Designing a nanobody against a four helix bundle protein

The target is a four helix bundle protein from Cytophagales, possibly one domain of it: MDDLEKRLKMFMLRCVKVCRTLPKEYEAQHFAHQLIRSSSSAAANFRAVRRGRSQKEFFAKLSVTLEELDESLFWLETIVFTEIVPERRLKELIDEGYQVLKILSKSRKTVSD

The starting nanobody, numbered sequentially along its chain, is: DVQLVESGGGLVQPGGSLRLSCAASGDLSSVWLMGWYRQAPGKQRELVATINIFGLTNYADSVKGRFTISRDNAKNTVYLQMNSLRPEDTAVYYCNAEAATRGGDDLDYWGQGTLVTVSS

The two are predicted to dock like this:
């Protein structure tokens, strides 16, 4: 279907671009640091999912991907909630993140394991 | 929206084989699961087989070992290889795609169905 590895890399890139536009204030920079860490971790761990040596390793890496993507969404929503960036600017990025999260979460659950 | 077109149904003798195809088109970006369901006259539609975005498959007990679901990502097509067919496999076979939505329930897309008749 779609190349989810590319989608997560693009999600990470868009998060980096958001962080470049944030004010230099302490809280905004803290959120930026956390967002970059979590979004890059999600992309990196998903890349490892496709290269797993066992079903156990596949599920472990996929679980980390889901946790880091969910955390990225938390930080994006925090940036909106604290009014650092208006919702309309982040809505499409947040929607993409949730769509990918739901796709991966549901795909993990359909496996007999 | 997602459009699904089934093909490959027909009349076959018991013990025979058929391969069903389901060509998917439209916006497939949210599709996470595709599969085949079947409905015999007077019965409820039942799951036959599914395949997810990772290629992981699931089968109804009644078809395990006889049917194989597969996909061709380049063609956006899902197949059902049906071997050792029995009269009780006679049904209209429907392709299904489940799409994940952000805000609510998943969306199901259905093809028009293709008739498989197993009879001498």
């Amino acid at each position: 279907m779609d190349d989810l590895e590319k989608r997560l890399k693009m999600f990470m890139l868009r998060c980096v671009k958001v962080c470049r536009t944030l004010p230099k204030e302490y809280e905004a920079q803290h959120f930026a640091h956390q967002l970059i860490r979590s979004s890059s971790s999600a992309a990196a761990n998903f890349r490892a999912v496709r290269r797993g040596r066992s079903q156990k390793e596949f599920f472990a890496k996929l679980s980390v991907t889901l946790e880091e993507l969910d955390e990225s969404l938390f930080w994006l929503e925090t940036i909106v909630f604290t009014e650092i960036v208006p919702e309309r600017r982040l809505k499409e990025l947040i929607d993409e993140g949730y769509q990918v999260l739901k796709i991966l979460s549901k795909s993990r659950k359909t496996v007999s394991d | 929206d997602v459009q699904l077109v089934e093909s490959g149904g027909g009349l076959v003798q018991p013990g025979g084989s058929l391969r069903l195809s389901c060509a998917a088109s439209g916006d497939l970006s949210s599709v996470w699961l595709m599969g085949w369901y079947r409905q015999a006259p007077g019965k409820q539609r039942e799951l036959v087989a599914t395949i997810n975005i990772f290629g992981l498959t699931n089968y109804a007990d009644s078809v395990k070992g006889r049917f194989t679901i597969s996909r061709d990502n380049a063609k956006n097509t899902v197949y059902l290889q049906m071997n050792s067919l029995r009269p009780e496999d006679t049904a209209v076979y429907y392709c299904n795609a489940e799409a994940a939505t952000r805000g609510g329930d998943d969306l199901d897309y259905w093809g028009q169905g293709t008739l498989v008749t197993v009879s001498s």

All structures and binding outcomes here come from computed predictions of the interface, not from measurements.

The first mutant carries L28I, S30R and A100P. In the binder's CDR1, Leu28 grazes target Asp2 and Ser30 rests on target Gln99, while Ala100 in CDR3 packs against target Lys102 and Ile103. The predicted effect is strongly negative, with no reliable docking. A bulky arginine or a rigid proline could disturb close packing, but their effects cannot be separated.

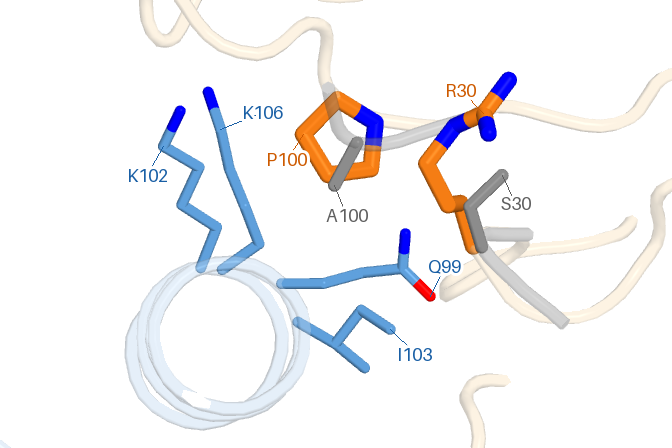
A100P and S30R near target Gln99, Lys102 and Ile103, with old side chains gray, new ones orange and target residues blue. Throughout, dashed lines are the polar contacts of just the one model drawn; the text goes by what most predictions agree on, which may be fewer bonds.

Returning to the starting design, the next mutant pairs S30A, at the contact with target Gln99, with N58T, at a CDR2 position that has no lasting contact. It underperforms badly in silico and finds no convincing pose. The contacts do not explain why such modest changes cost so much.

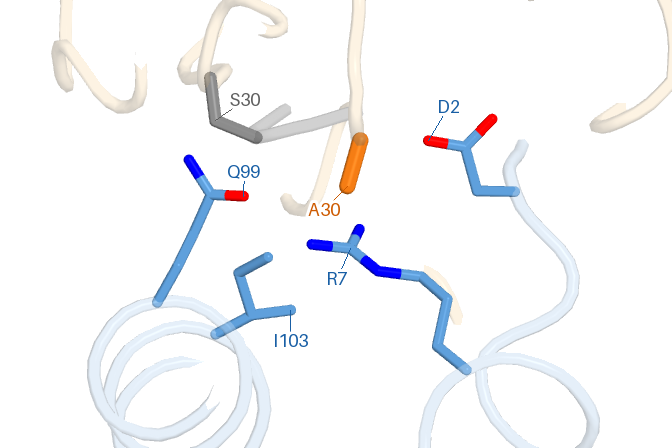
S30A overlaid on the working design's pose, near target Gln99 and Ile103.

L56W, R102Y and D106K come next. Binder Leu56 packs on target Phe58 and Val111, Arg102 forms salt bridges with target Glu77 and Asp95, and Asp106 pairs with target Lys102 and Lys106. The combination is predicted to be very harmful, and its placement is uncertain. It removes both charged partners and puts a lysine near lysines, which probably contributes.

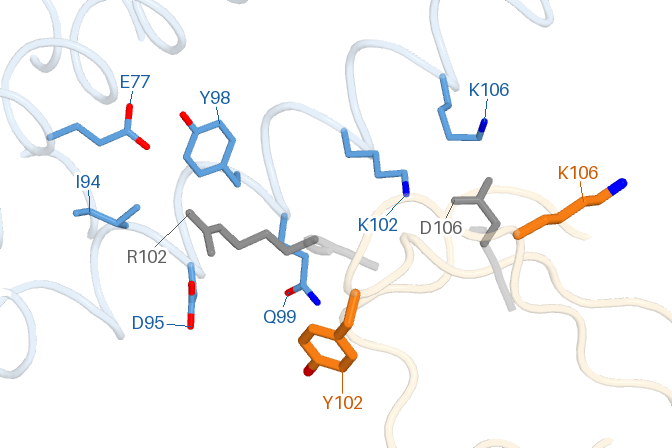
R102Y and D106K overlaid on the working design's pose, near target Glu77, Asp95, Lys102 and Lys106.

S30A returns with G104R, where the binder's glycine makes a backbone hydrogen bond to target Lys102. The pair is predicted to be neutral and is not kept. Ala30 brushes target Gln99 and Ile103, and Arg104 retains the bond, which needs no particular side chain.

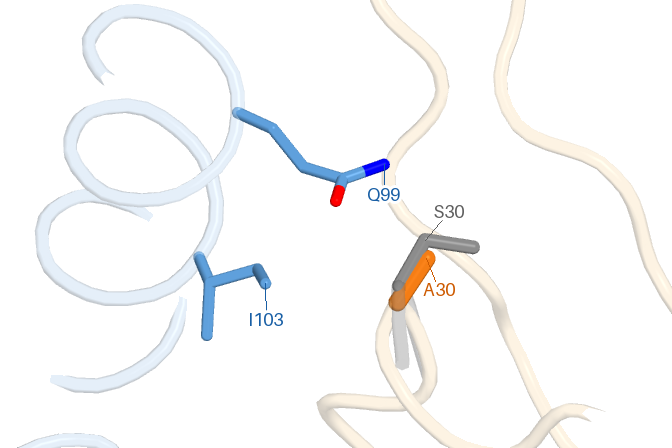
S30A beside target Gln99 and Ile103.

Another mutant combines S30G, I53L and L107Y. Binder Ser30 touches target Gln99, Ile53 in CDR2 packs against target Leu4, Ile103 and Ser107, and Leu107 has no regular partner. The modelled interface deteriorates sharply, leaving no dependable pose. Glycine may loosen CDR1, though any of the changes could be responsible.

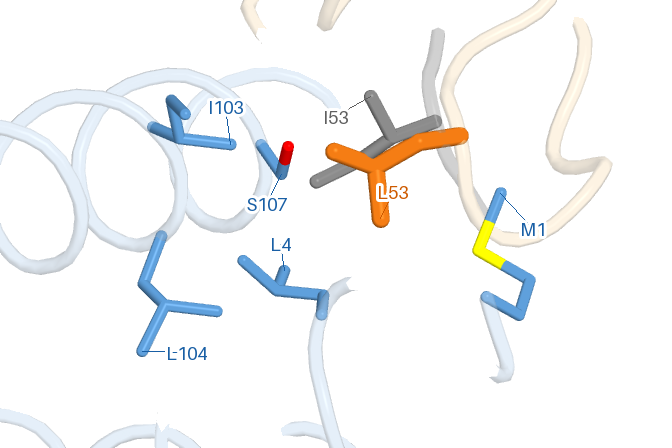
I53L near target Leu4, Ile103 and Ser107.

S30A and I53L then alter those same Ser30 and Ile53 contacts, leaving binder Leu107 alone. This mutant is predicted to be highly deleterious and does not dock convincingly. Since S30A was tolerated beside G104R, leucine's different branching may fit poorly in this version of the binder.

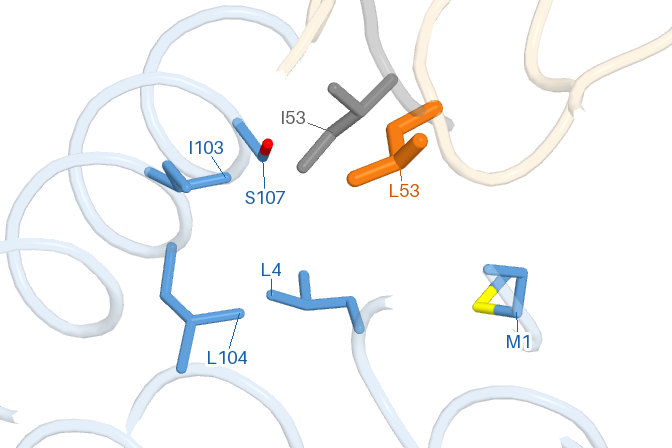
I53L beside target Leu4, Ile103 and Ser107.

S29W and D106R replace a binder serine whose backbone bonds to target Arg7 and the aspartate that pairs with target Lys102 and Lys106. The predicted effect is heavily negative, with no settled pose. As with D106K, positive charge facing lysines is a plausible cause, although tryptophan's bulk may also matter.

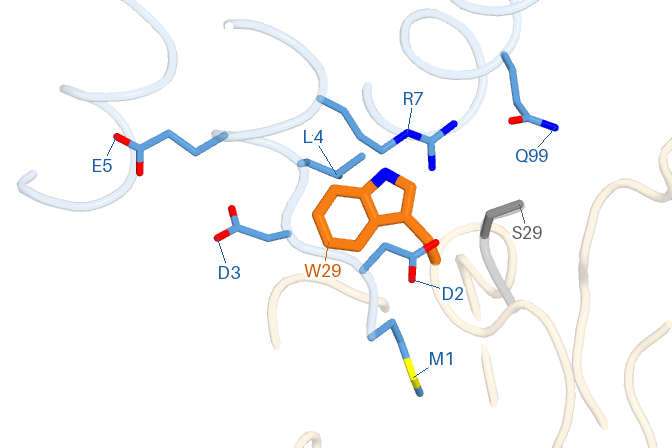
S29W overlaid on the working design's pose, near target Asp3, Leu4 and Arg7.

V31M, I53L and F54L follow. Binder Val31 skims target Met1, Ile53 lies against target Leu4, Ile103 and Ser107, and Phe54 nestles among target Phe46, Phe58, Leu62, Leu104 and Ser107. The mutant greatly underperforms in silico and cannot be placed reliably. Leucine may fill that largely hydrophobic pocket less well than a phenyl ring.

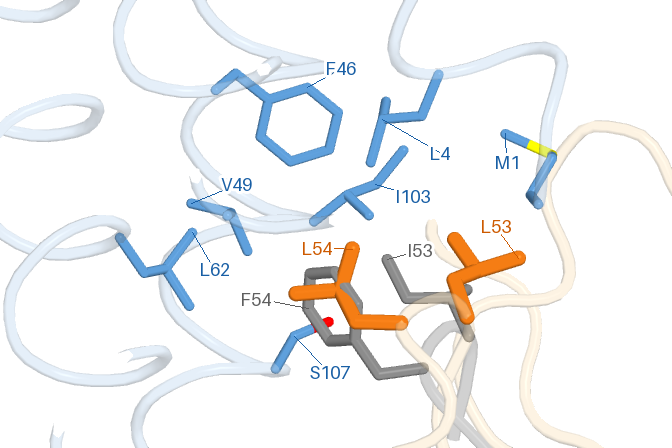
F54L and I53L near target Leu4, Phe46, Leu62 and Ile103.

N52H and F54Q change the pocket phenylalanine and binder Asn52, which hydrogen-bonds to target Thr110 and the backbone of target Ser107. They are predicted to be severely harmful, and no credible pose emerges. Polar glutamine probably suits the pocket poorly, and histidine may not reproduce asparagine's bonding geometry.

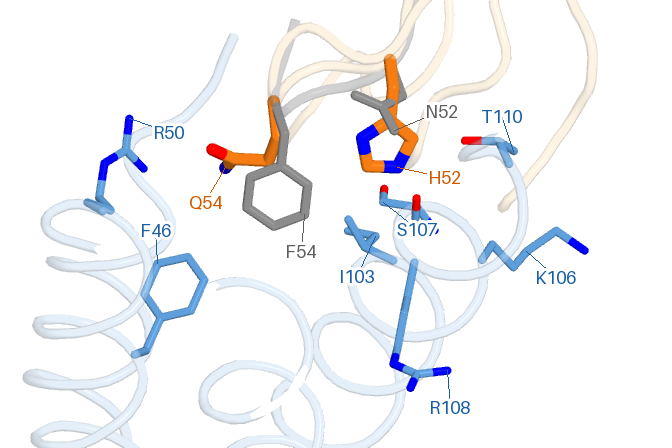
F54Q and N52H overlaid on the working design's pose, near target Phe46, Ser107 and Thr110.

The next mutant joins S30A and N58T with W32Y. Binder Ser30 touches target Gln99, Asn58 has no steady partner, and Trp32 in CDR1 spreads across target Ile103, Lys106, Ser107 and Thr110. The modelled interface improves, and this becomes the working design.

Binder Tyr32 packs on target Lys106 and Thr110, Ala30 lightly touches target Gln99 and Ile103, and Thr58 grazes target Thr110 and Val111. Binder Ala100 gains a backbone bond to target Gln99. Binder Arg102 trades its salt bridge with target Asp95 for one with Glu96, while nearing the like-charged Arg7. Because S30A and N58T fared badly as a pair, W32Y makes the difference in this setting, perhaps because a smaller ring lets the loops settle differently.

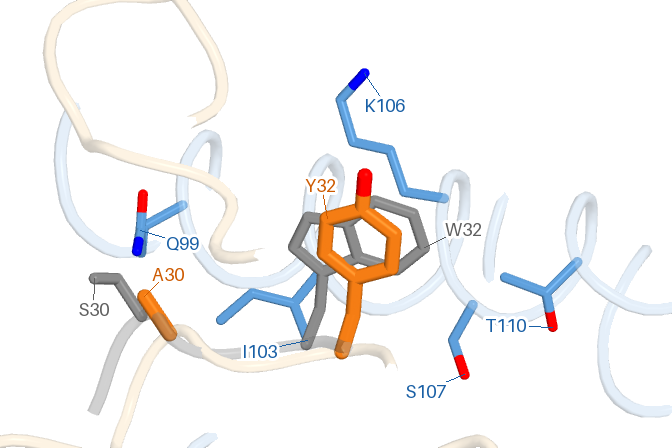
W32Y and S30A near target Gln99, Ile103, Lys106 and Thr110.

On this new background, Y32E and F54L replace the binder's rings against target Lys106 and Thr110 and in the pocket, where Phe54 now also reaches target Met1. The predicted effect is strongly negative, with no trustworthy pose. Glutamate could pair with lysine, but that seemingly cannot offset losing two aromatic surfaces.

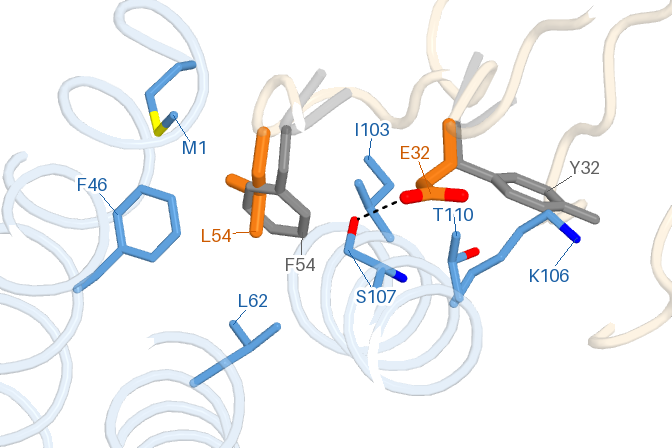
F54L and Y32E near target Phe46, Leu62, Lys106 and Thr110.

I53L is now tried with A99S. Binder Ile53 here packs only on target Ser107, and Ala99 in CDR3 has no persistent contact. The mutant outperforms the working design in silico and takes its place. Binder Leu53 keeps the packing, and both it and Tyr32 gain backbone hydrogen bonds with target Ser107, while Ser99 still has no steady partner. Earlier mutants containing I53L lost ground, so its value seems to depend on its surroundings, and Ser99 may help indirectly.

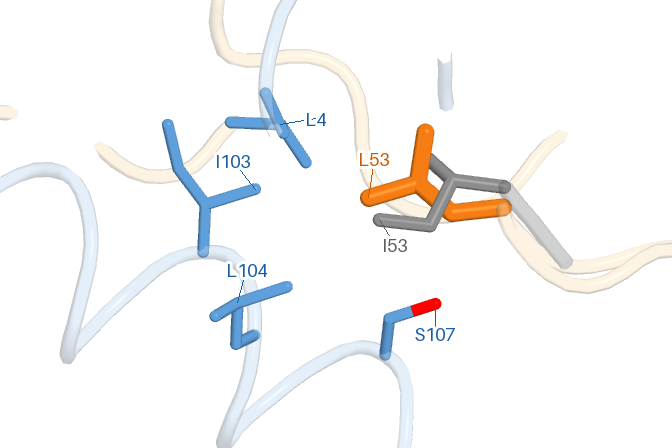
I53L among target Leu4, Ile103, Leu104 and Ser107.

L53F, T58Y and G103S then alter the binder's leucine on target Ser107, the threonine skimming target Thr110 and Val111, and a glycine just touching target Lys102. The set is predicted to be very deleterious and yields no clear pose. All three side chains grow, so crowding is possible.

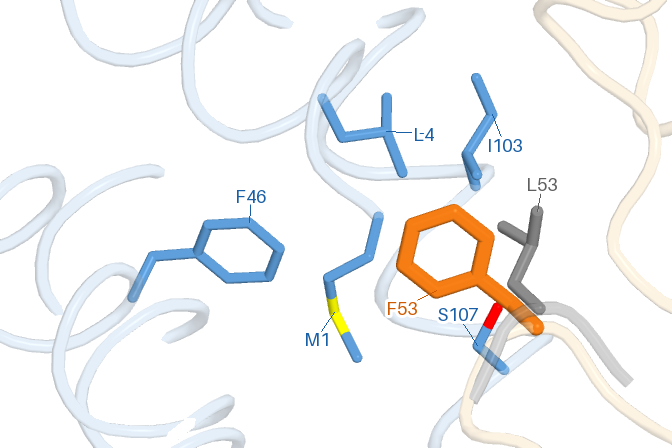
L53F near target Leu4, Phe46, Ile103 and Ser107.

Next come N52G, L56F and R102Q. Binder Asn52 bonds to target Ser107 and Thr110, Leu56 covers target Phe58 and Val111, and Arg102 engages target Asp95, Glu96 and Gln99. The modelled interface deteriorates greatly. Phe56 adds contact with target Gln55, but Gly52 and Gln102 make only glancing contacts, and binder Tyr32 and Leu53 lose their bonds to target Ser107. The extra packing apparently cannot replace the lost polar interactions.

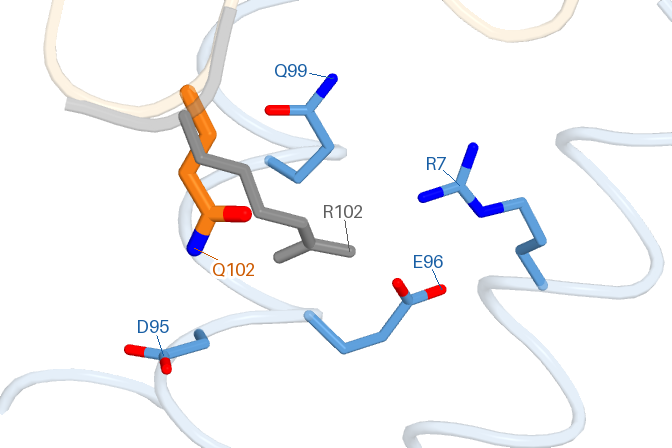
R102Q near target Arg7, Asp95, Glu96 and Gln99.

L56A and T101D change the binder's leucine on target Phe58 and Val111 and a threonine whose backbone bonds to target Lys102. This mutant underperforms by a wide margin in silico. Asp101 keeps its bond, but Ala56 scarcely reaches target Val111, and binder Tyr32 and Leu53 again lose their bonds to target Ser107. Leu56 may help hold its neighbours in position.

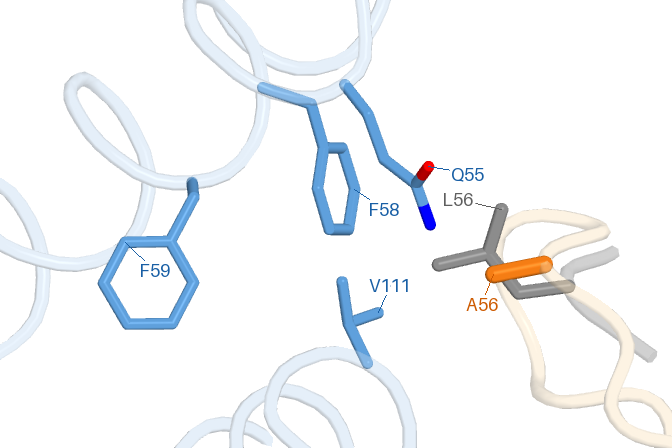
L56A beside target Phe58 and Val111.

A30F, N52F and F54L affect binder Ala30, now packed on target Ile103, the hydrogen-bonding Asn52 and the pocket-filling Phe54. They are predicted to be very harmful, and the docking is unreliable. Phenylalanine cannot make asparagine's side-chain bonds, and the pocket again loses its ring, so either could contribute.

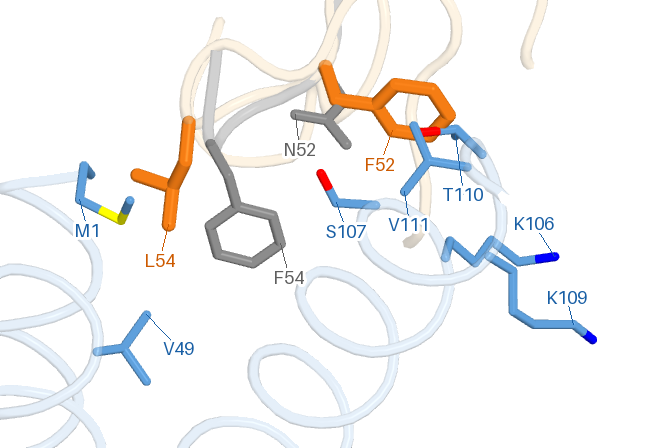
F54L and N52F overlaid on the working design's pose, near target Ser107, Thr110 and Val111.

Y32L and R102S replace the binder's tyrosine on target Lys106, Ser107 and Thr110 and the arginine paired with target Glu96. The predicted effect is sharply negative, with no assured pose. Leucine lacks a flat packing face and serine cannot form a salt bridge, so both loops probably lose support.

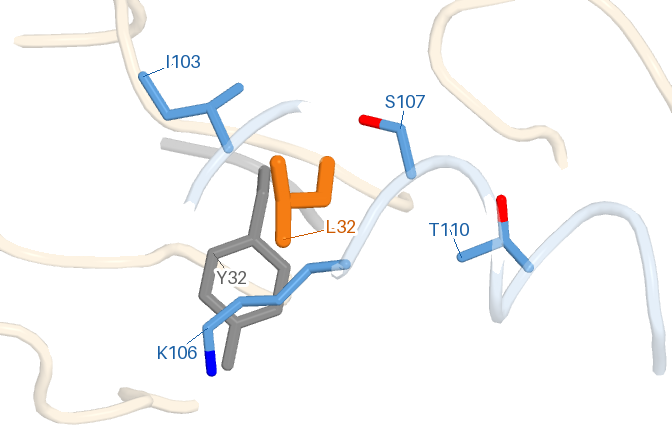
Y32L near target Lys106, Ser107 and Thr110.

L33F, F54Y and G103R change binder Leu33 on target Thr110, Phe54 in the pocket, and Gly103 at the edge of target Lys102. The modelled interface deteriorates severely, and no pose is convincing. The pocket may not accommodate a hydroxyl, though added bulk or charge at the other sites could also be responsible.

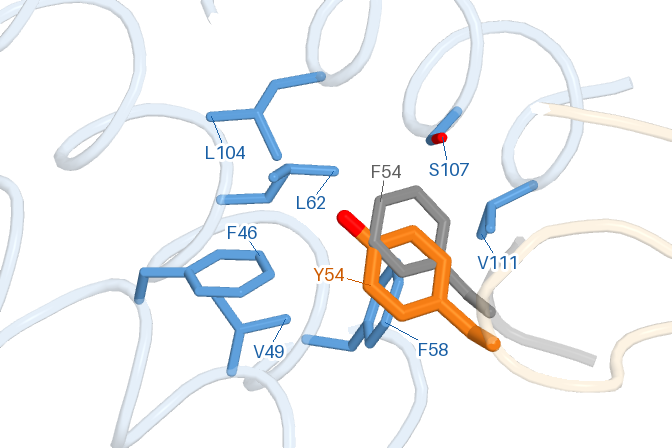
F54Y among target Phe46, Phe58, Leu62 and Leu104.

The best design overall carries S30A, W32Y, I53L, N58T and A99S. It far outperforms the start in silico, although its predicted interface is only moderately confident. Its sequence is: DVQLVESGGGLVQPGGSLRLSCAASGDLSAVYLMGWYRQAPGKQRELVATINLFGLTTYADSVKGRFTISRDNAKNTVYLQMNSLRPEDTAVYYCNAESATRGGDDLDYWGQGTLVTVSS

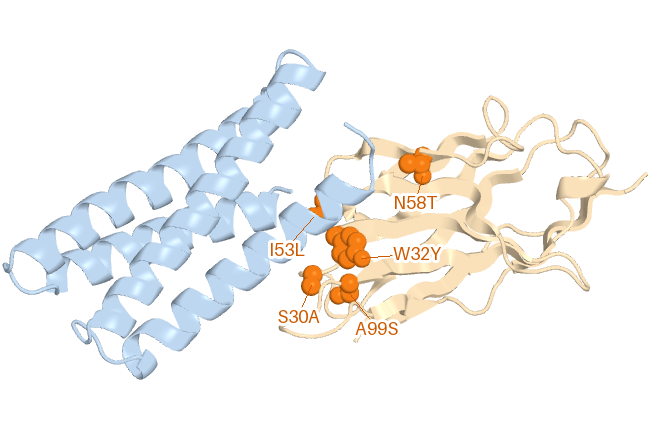
The final complex, with the target pale blue, the binder pale orange and side chains that differ from the start as orange spheres.

For this target, the predictions favor hydrophobic CDR2 side chains, with binder Phe54 in the pocket around target Phe46, Phe58, Leu62 and Leu104, and Leu56 over target Phe58 and Val111. Around target Ser107 and Thr110, they favor the ring of binder Tyr32, the hydrogen-bonding Asn52, packing by Leu33 and, in this background, Leu53. Binder position 30 does best with a small side chain. In CDR3, backbone bonds from positions 100 and 101 are flanked by complementary charges, binder Arg102 facing target Glu96 and Asp106 facing target Lys102 and Lys106.

The predictions disfavor replacing Phe54 or Asn52, losing the ring at position 32, shrinking Leu56, removing the charge at 102 or reversing it at 106. These changes were always tested alongside others, so each preference remains an inference.